Reading a nanobody interface with HUA2, mutant by mutant

The target is ENHANCER OF AG-4 protein 2 (HUA2) from Arabidopsis thaliana.

Target sequence: EAAISRDAFEGMLETLSRTRESIGRATRLAIDCAKYGLASEVVELLIRKLESESHFHRKVDLFFLVDSITQHSHSQKGIAGASYVPTVQAALPRLLGAAAPPGTGASDNRRKCLKVLKLWLERKVFPESLLRRYIDDIRASG

Starting nanobody, numbered sequentially along the chain: EVQLVESGGGLVQPGGSLRLSCAASGFTFSSYSMSWVRQAPGKGLEWIGTIYSDGRTDYNPSLKSLVTISRDNSKNTLYLQMNSLRAEDTATYYCAAGPTEYEEFMESGYDYWGQGTTVTVSS

Predicted structure:
Amino acid sequence: EAAISRDAFEGMLETLSRTRESIGRATRLAIDCAKYGLASEVVELLIRKLESESHFHRKVDLFFLVDSITQHSHSQKGIAGASYVPTVQAALPRLLGAAAPPGTGASDNRRKCLKVLKLWLERKVFPESLLRRYIDDIRASG
Amino acid sequence: EVQLVESGGGLVQPGGSLRLSCAASGFTFSSYSMSWVRQAPGKGLEWIGTIYSDGRTDYNPSLKSLVTISRDNSKNTLYLQMNSLRAEDTATYYCAAGPTEYEEFMESGYDYWGQGTTVTVSS
């Protein structure tokens, strides 16, 4: 059960796109993994996928998945039994460092990640002072 | 003007079946993901499921054995088939349309909602 859920999630990442369908299916698999106590393992897999991904547009797809998982975990709507919020919070430096790197090639990545961070701020997903620091850091790195 | 109009609600006995329809107009139905959401009296909104523009479906796991969602793009109509209904399935049932792309949905949620159709499961 746990190994099957993890393998299914990992396989889904290979064909992930930024449609609601693709991200929604991957999110549901991640929530299933968390029911078996695998939230940290899922987040570590996402970090490694982001860090090893060579295509900037794929990094955005993966970060949108992080957003979907986080917001479902934060919201009481439609997601039960799992909390990714503290695990994602601890991983934000690595997640953002990989998804929104400095440099001229990743300006779109930084814009998309800023959009997500601003939504998290508006929706109080993480502490305000933390989010404002990350937002400032990303703006400064361009 | 965009309209989503649900129909097919009514009184049904426990154990019964019911098929709800949602007629859509005023937008490109085939390019939208379509969802069913219900609200039992005095409770919050409960997502039932979504059928995507390519025909694939996702369901609320707690409702999966009860429901089937389908769509007919040639008739701009969304369907919800419900079986083995119980008193706790009494609710107002809404259809909703949202963007296919994640970036748009994460900002705005559903773009369009119907007015709902009421299902009462009672002896």
């Amino acid at each position: 059960e746990a190994a099957i859920s993890r393998d299914a999630f990992e396989g889904m990442l290979e064909t992930l796109s930024r449609t609601r369908e693709s991200i929604g299916r991957a999110t549901r698999l991640a929530i299933d993994c968390a029911k078996y106590g695998l939230a940290s393992e899922v987040v570590e897999l996402l970090i490694r996928k982001l860090e090893s991904e060579s295509h900037f547009h794929r990094k955005v797809d993966l970060f949108f998945l992080v957003d979907s998982i986080t917001q479902h975990s934060h919201s009481q709507k439609g997601i039960a039994g799992a909390s990714y919020v503290p695990t994602v919070q601890a991983a934000l430096p690595r997640l953002l460092g990989a998804a929104a790197p400095p440099g001229t090639g990743a300006s779109d990545n930084r814009r998309k990640c800023l959009k997500v961070l601003k939504l998290w701020l508006e929706r109080k997903v993480f502490p305000e002072s933390l989010l404002r620091r990350y937002i400032d850091d990303i703006r400064a790195s361009g | 003007e965009v309209q989503l109009v649900e129909s097919g609600g009514g009184l049904v006995q426990p154990g019964g079946s019911l098929r709800l329809s949602c007629a859509a107009s005023g937008f490109t139905f085939s390019s939208y993901s379509m969802s069913w959401v219900r609200q039992a009296p005095g409770k919050g909104l409960e997502w039932i499921g979504t059928i995507y523009s390519d025909g694939r479906t996702d369901y609320n796991p707690s409702l999966k054995s009860l429901v089937t969602i389908s769509r007919d793009n040639s008739k701009n109509t969304l369907y919800l088939q419900m079986n083995s209904l119980r008193a706790e399935d009494t609710a107002t049932y809404y259809c909703a349309a949202g963007p296919t792309e994640y970036e748009e949905f994460m900002e705005s949620g559903y773009d369009y909602w119907g007015q709902g159709t009421t299902v009462t499961v009672s002896s």

Every structure and binding outcome here comes from computation, not from measurement.

What does M106V, a shorter, branched side chain in the binder's CDR3 loop, do? It is predicted to diminish binding sharply. Met106 lies against the target's Phe64, Lys115, Val116 and Leu119, and its backbone hydrogen-bonds to Arg123. Valine may be too short for this largely hydrophobic patch, though the mutant has no reliable placement to confirm that.

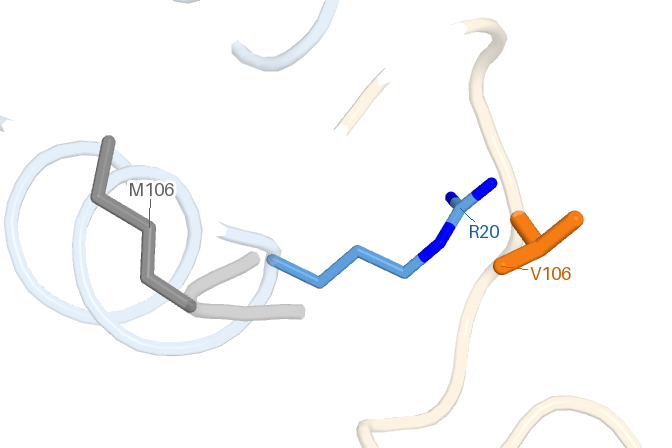
M106V in overlaid binders, with the old side chain gray, the new one orange and target Arg20 blue. Each close-up shows one of several predicted models, with close polar atoms joined by dashes; only those that persist from model to model count as bonds in the text.

Is there room for an aromatic ring in CDR3 with T100Y? This mutant scores far below the start. Thr100 rests on target Thr19 and makes a backbone-to-backbone hydrogen bond with Arg20. Tyrosine may crowd that close approach, but the modelled complex is too uncertain to tell.

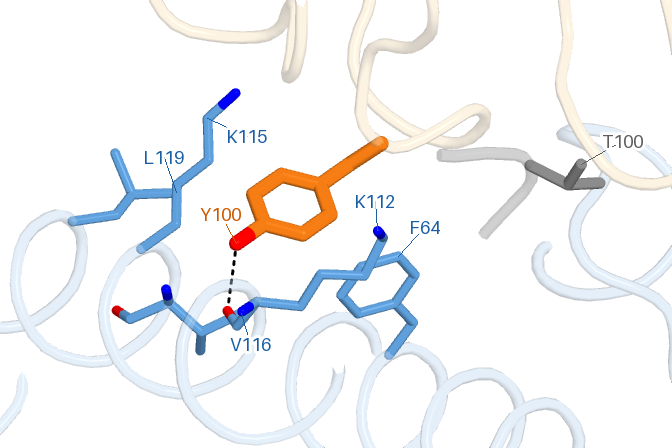
T100Y in overlaid binders, with target Phe64, Lys112, Lys115, Val116 and Leu119.

How does M106I fare, one carbon larger than valine? It scores level with the start, so methionine stays. Isoleucine keeps only target Leu119 among the old partners, while the binder's framework Pro61 picks up target Gln76. Since isoleucine branches just as valine does, branching alone cannot explain valine's result.

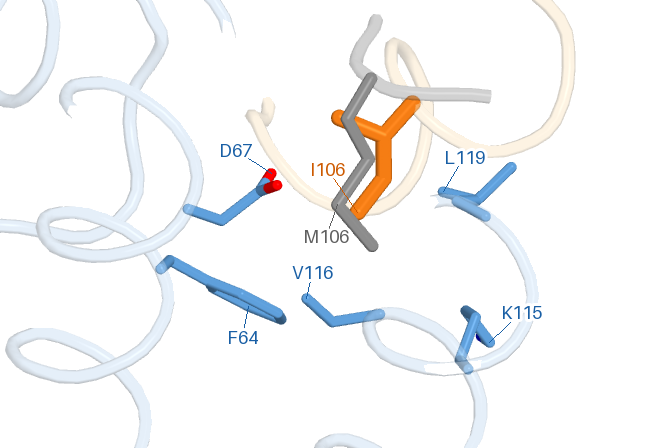
M106I with target Phe64, Asp67, Lys115, Val116 and Leu119.

And what of its isomer leucine, in M106L? It comes out ahead in the prediction and becomes the working design. Leu106 touches target Phe64 and Leu119, and binder Tyr102 gains contact with target Arg20. Leucine has fewer partners than methionine, so its advantage may lie in shape or lower flexibility.

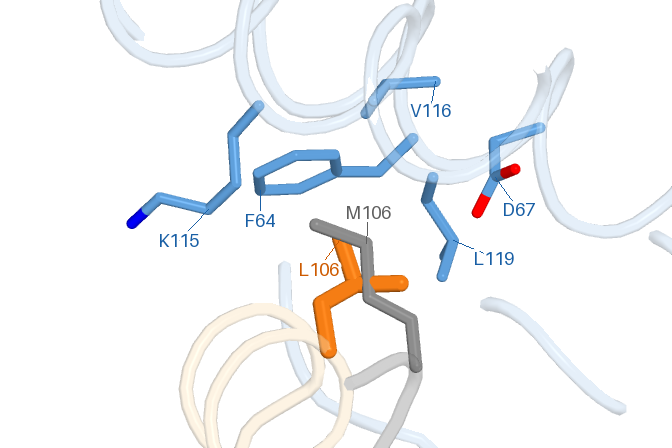
M106L with target Phe64, Asp67, Lys115, Val116 and Leu119.

What happens when P99D puts an acid in CDR3? The substitution is predicted to destabilize the complex severely. Pro99 makes a backbone hydrogen bond to target Arg20. With aspartate the binder docks differently, forming salt bridges to target Arg18 and Lys112 but also approaching the like-charged Asp108. Proline's rigidity may hold a loop shape worth more than those new bridges.

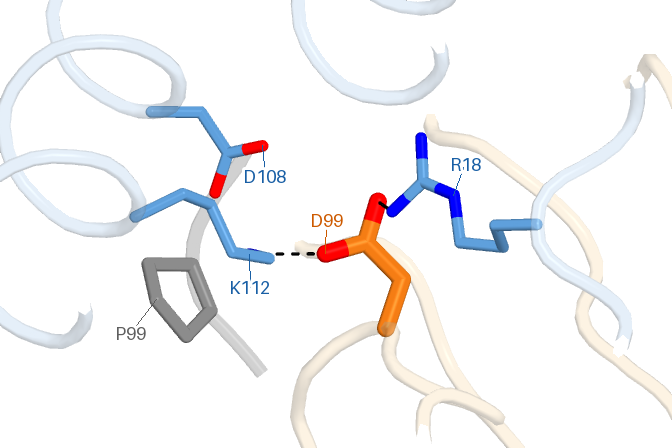
P99D in overlaid binders, with target Arg18, Asp108 and Lys112.

Does proline suit another part of the loop, as L106P? It underperforms badly in silico. Leucine covers target Phe64 and Leu119, whereas the mutant cannot be placed with confidence. Proline has little reach and no backbone NH, so it could disturb both packing and loop shape.

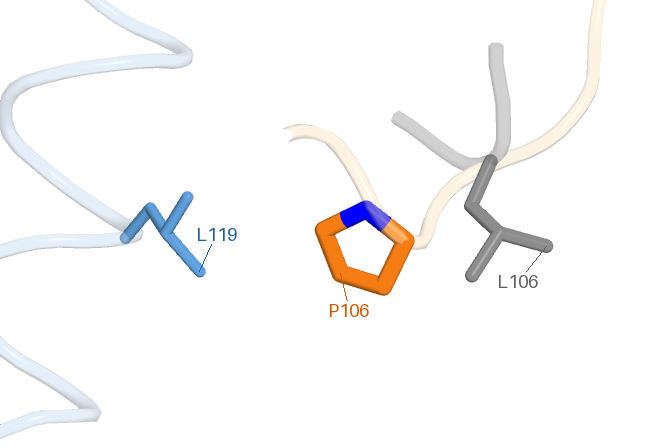
L106P in overlaid binders, with target Leu119.

What follows from removing a CDR3 charge with E101N? It is predicted to boost binding and joins the working design. Both glutamate and asparagine only graze the target around Arg18 and Arg20. Nearby, binder Glu103 gains a salt bridge to target Arg18, while binder Thr100 loses its packing against target Thr19. The benefit may therefore be indirect.

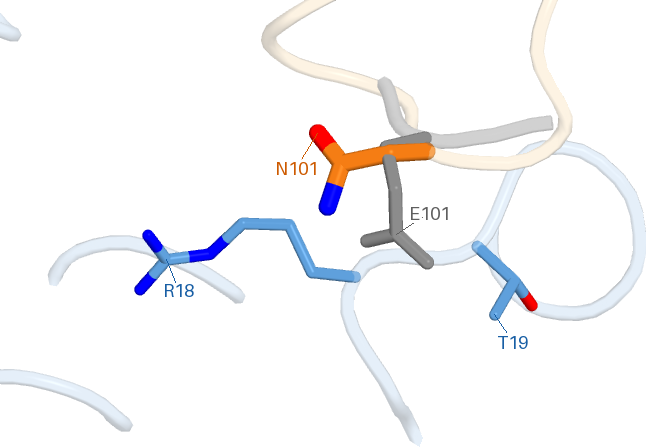
E101N with target Arg18 and Thr19.

Can the binder take an aromatic ring with L106Y? The mutant falls far behind in the prediction. Leu106 sits against target Phe64 in the working design, and tyrosine yields no dependable binding arrangement. Its ring may be too bulky, or its hydroxyl too polar, for this patch.

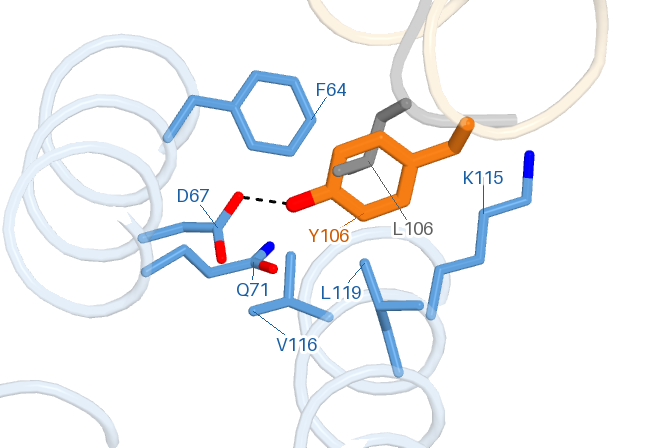
L106Y with target Phe64, Asp67, Gln71, Lys115, Val116 and Leu119.

Over in CDR1, what does the extra methyl group of S33T do? Predicted binding is essentially unchanged, and serine stays. Ser33 only brushes target Arg20, whereas threonine packs against it. Added contact alone evidently need not improve a design.

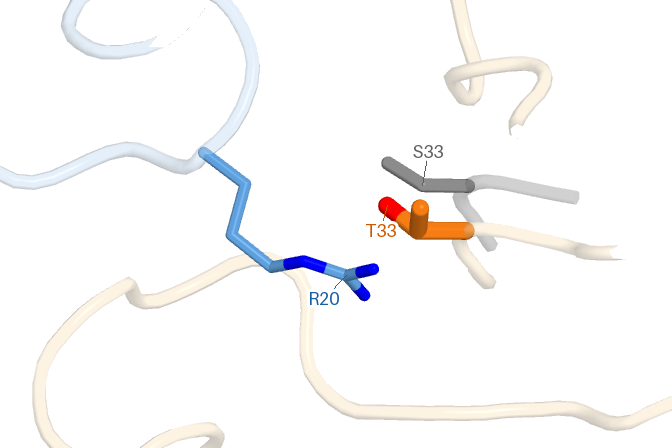
S33T with target Arg20.

What about a negative charge there, with S33D? This is predicted to stabilize the complex and is carried forward. Asp33 packs against target Arg20 and also forms a salt bridge with it. Because threonine supplies packing without a gain, the complementary charge is the likely reason.

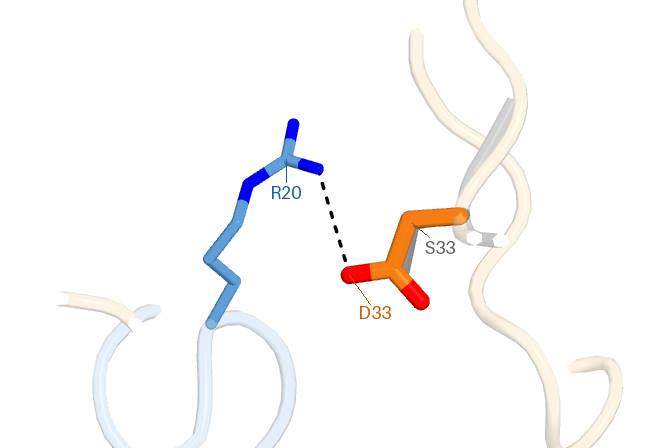
S33D with target Arg20.

How does R56T/Y102W fare, trimming a CDR2 side chain and enlarging one in CDR3? It scores below the working design, and neither substitution is kept. Arg56 has a salt bridge with target Glu21, which threonine hardly reaches. Trp102 retains tyrosine's packing on target Arg18, Arg20, Ile23, Phe64 and Ser68, but loses the hydrogen bonds to Asp67 and the Ser68 backbone. The missing hydroxyl is a plausible cause, although the two substitutions are not tested separately.

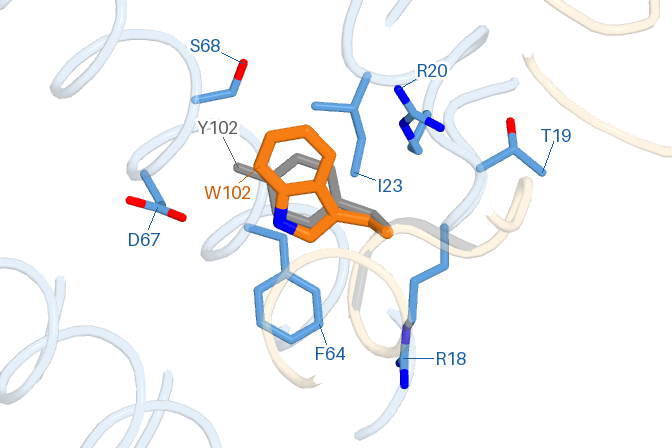
Y102W with target Arg18, Thr19, Arg20, Ile23, Phe64, Asp67 and Ser68.

What if CDR2 gives up two charges through D54G/R56S? The mutant comes out slightly ahead in the prediction and becomes the working design. Binder Asp54 lies near target Glu21, and binder Arg56 near target Arg25, both like-charge pairings. Glycine scarcely touches Glu21, while serine replaces arginine's salt bridge to that residue with hydrogen bonding. Reduced repulsion may outweigh the lost bridge, but the credit belongs to the pair.

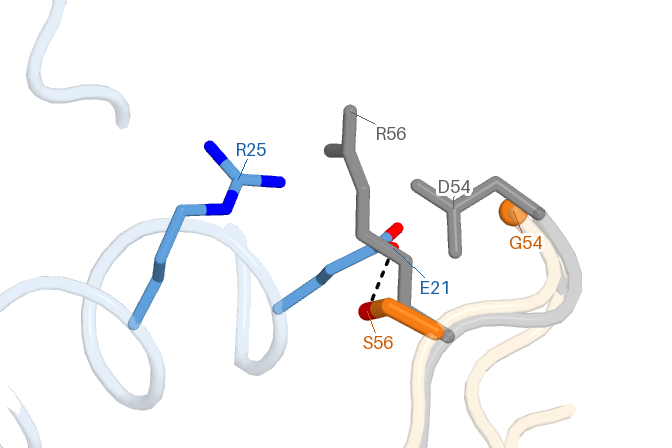
D54G/R56S with target Glu21 and Arg25.

What comes of D58L/L106T, which makes CDR2 more hydrophobic and CDR3 more polar? It is predicted to diminish binding greatly and is set aside. Asp58 forms a salt bridge with target Arg28, and Leu106 meets target Phe64 and Leu119. The mutant gives no trustworthy complex, and losing either interaction, or both, could be responsible.

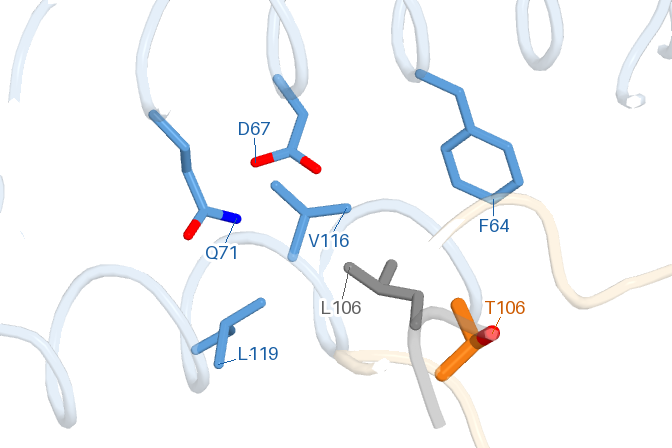
L106T with target Phe64, Asp67, Gln71, Val116 and Leu119.

Does an added acid in CDR2, T57E, make a difference? It scores about the same as the working design, so threonine remains. Either residue hydrogen-bonds to target Arg28 through its backbone, which may explain why the side chain matters little. A salt bridge gained between binder Glu103 and target Lys115 brings no clear benefit.

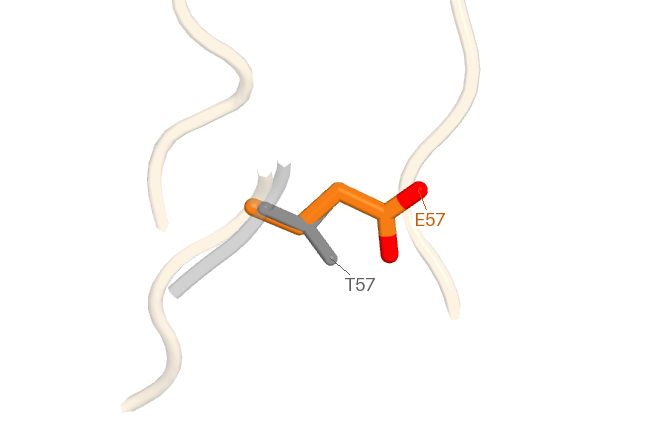
T57E, with no target residue close enough to be drawn.

The best design overall carries S33D/D54G/R56S/E101N/M106L. It far outperforms the start in silico, and its interface is predicted with confidence.

Final sequence: EVQLVESGGGLVQPGGSLRLSCAASGFTFSSYDMSWVRQAPGKGLEWIGTIYSGGSTDYNPSLKSLVTISRDNSKNTLYLQMNSLRAEDTATYYCAAGPTNYEEFLESGYDYWGQGTTVTVSS

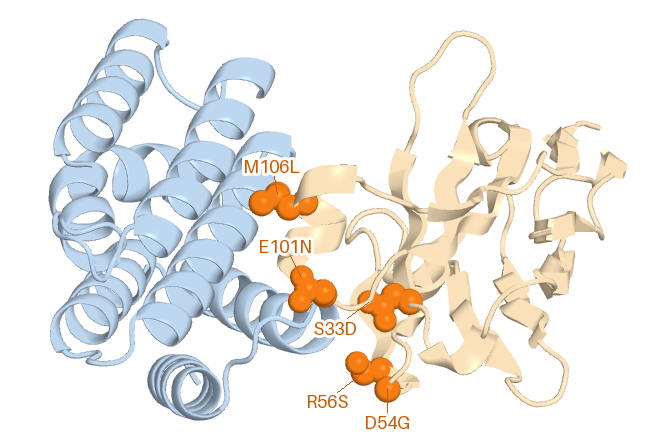
The final complex, with the target pale blue, the binder pale orange and side chains that differ from the start as orange spheres.

Against this target, the predictions favor compact hydrophobic packing surrounded by well-placed acids. CDR3 carries much of the interface. Leucine is the preferred residue tried at binder position 106, facing target Phe64 and Leu119, with methionine and isoleucine tolerated. Binder Tyr102 combines broad packing with hydrogen bonds to target Asp67 and Ser68. Target Arg20 is a hub, met by the binder's Asp33, the rings of Tyr52 and Phe105, and the backbone of Pro99 and Thr100. Binder Asp58 pairs with target Arg28, binder Glu103 with target Arg18 and Lys112, and binder Glu107 with target Lys115.

Acid is not favored everywhere on the binder, however. The predictions prefer asparagine to glutamate at 101 and, slightly, small neutral residues together at 54 and 56. They argue against aspartate at 99, tyrosine at 100, and valine, proline or tyrosine at 106. Tryptophan at 102, threonine at 56 or 106, and leucine at 58 also warrant caution, though that evidence comes only from paired substitutions.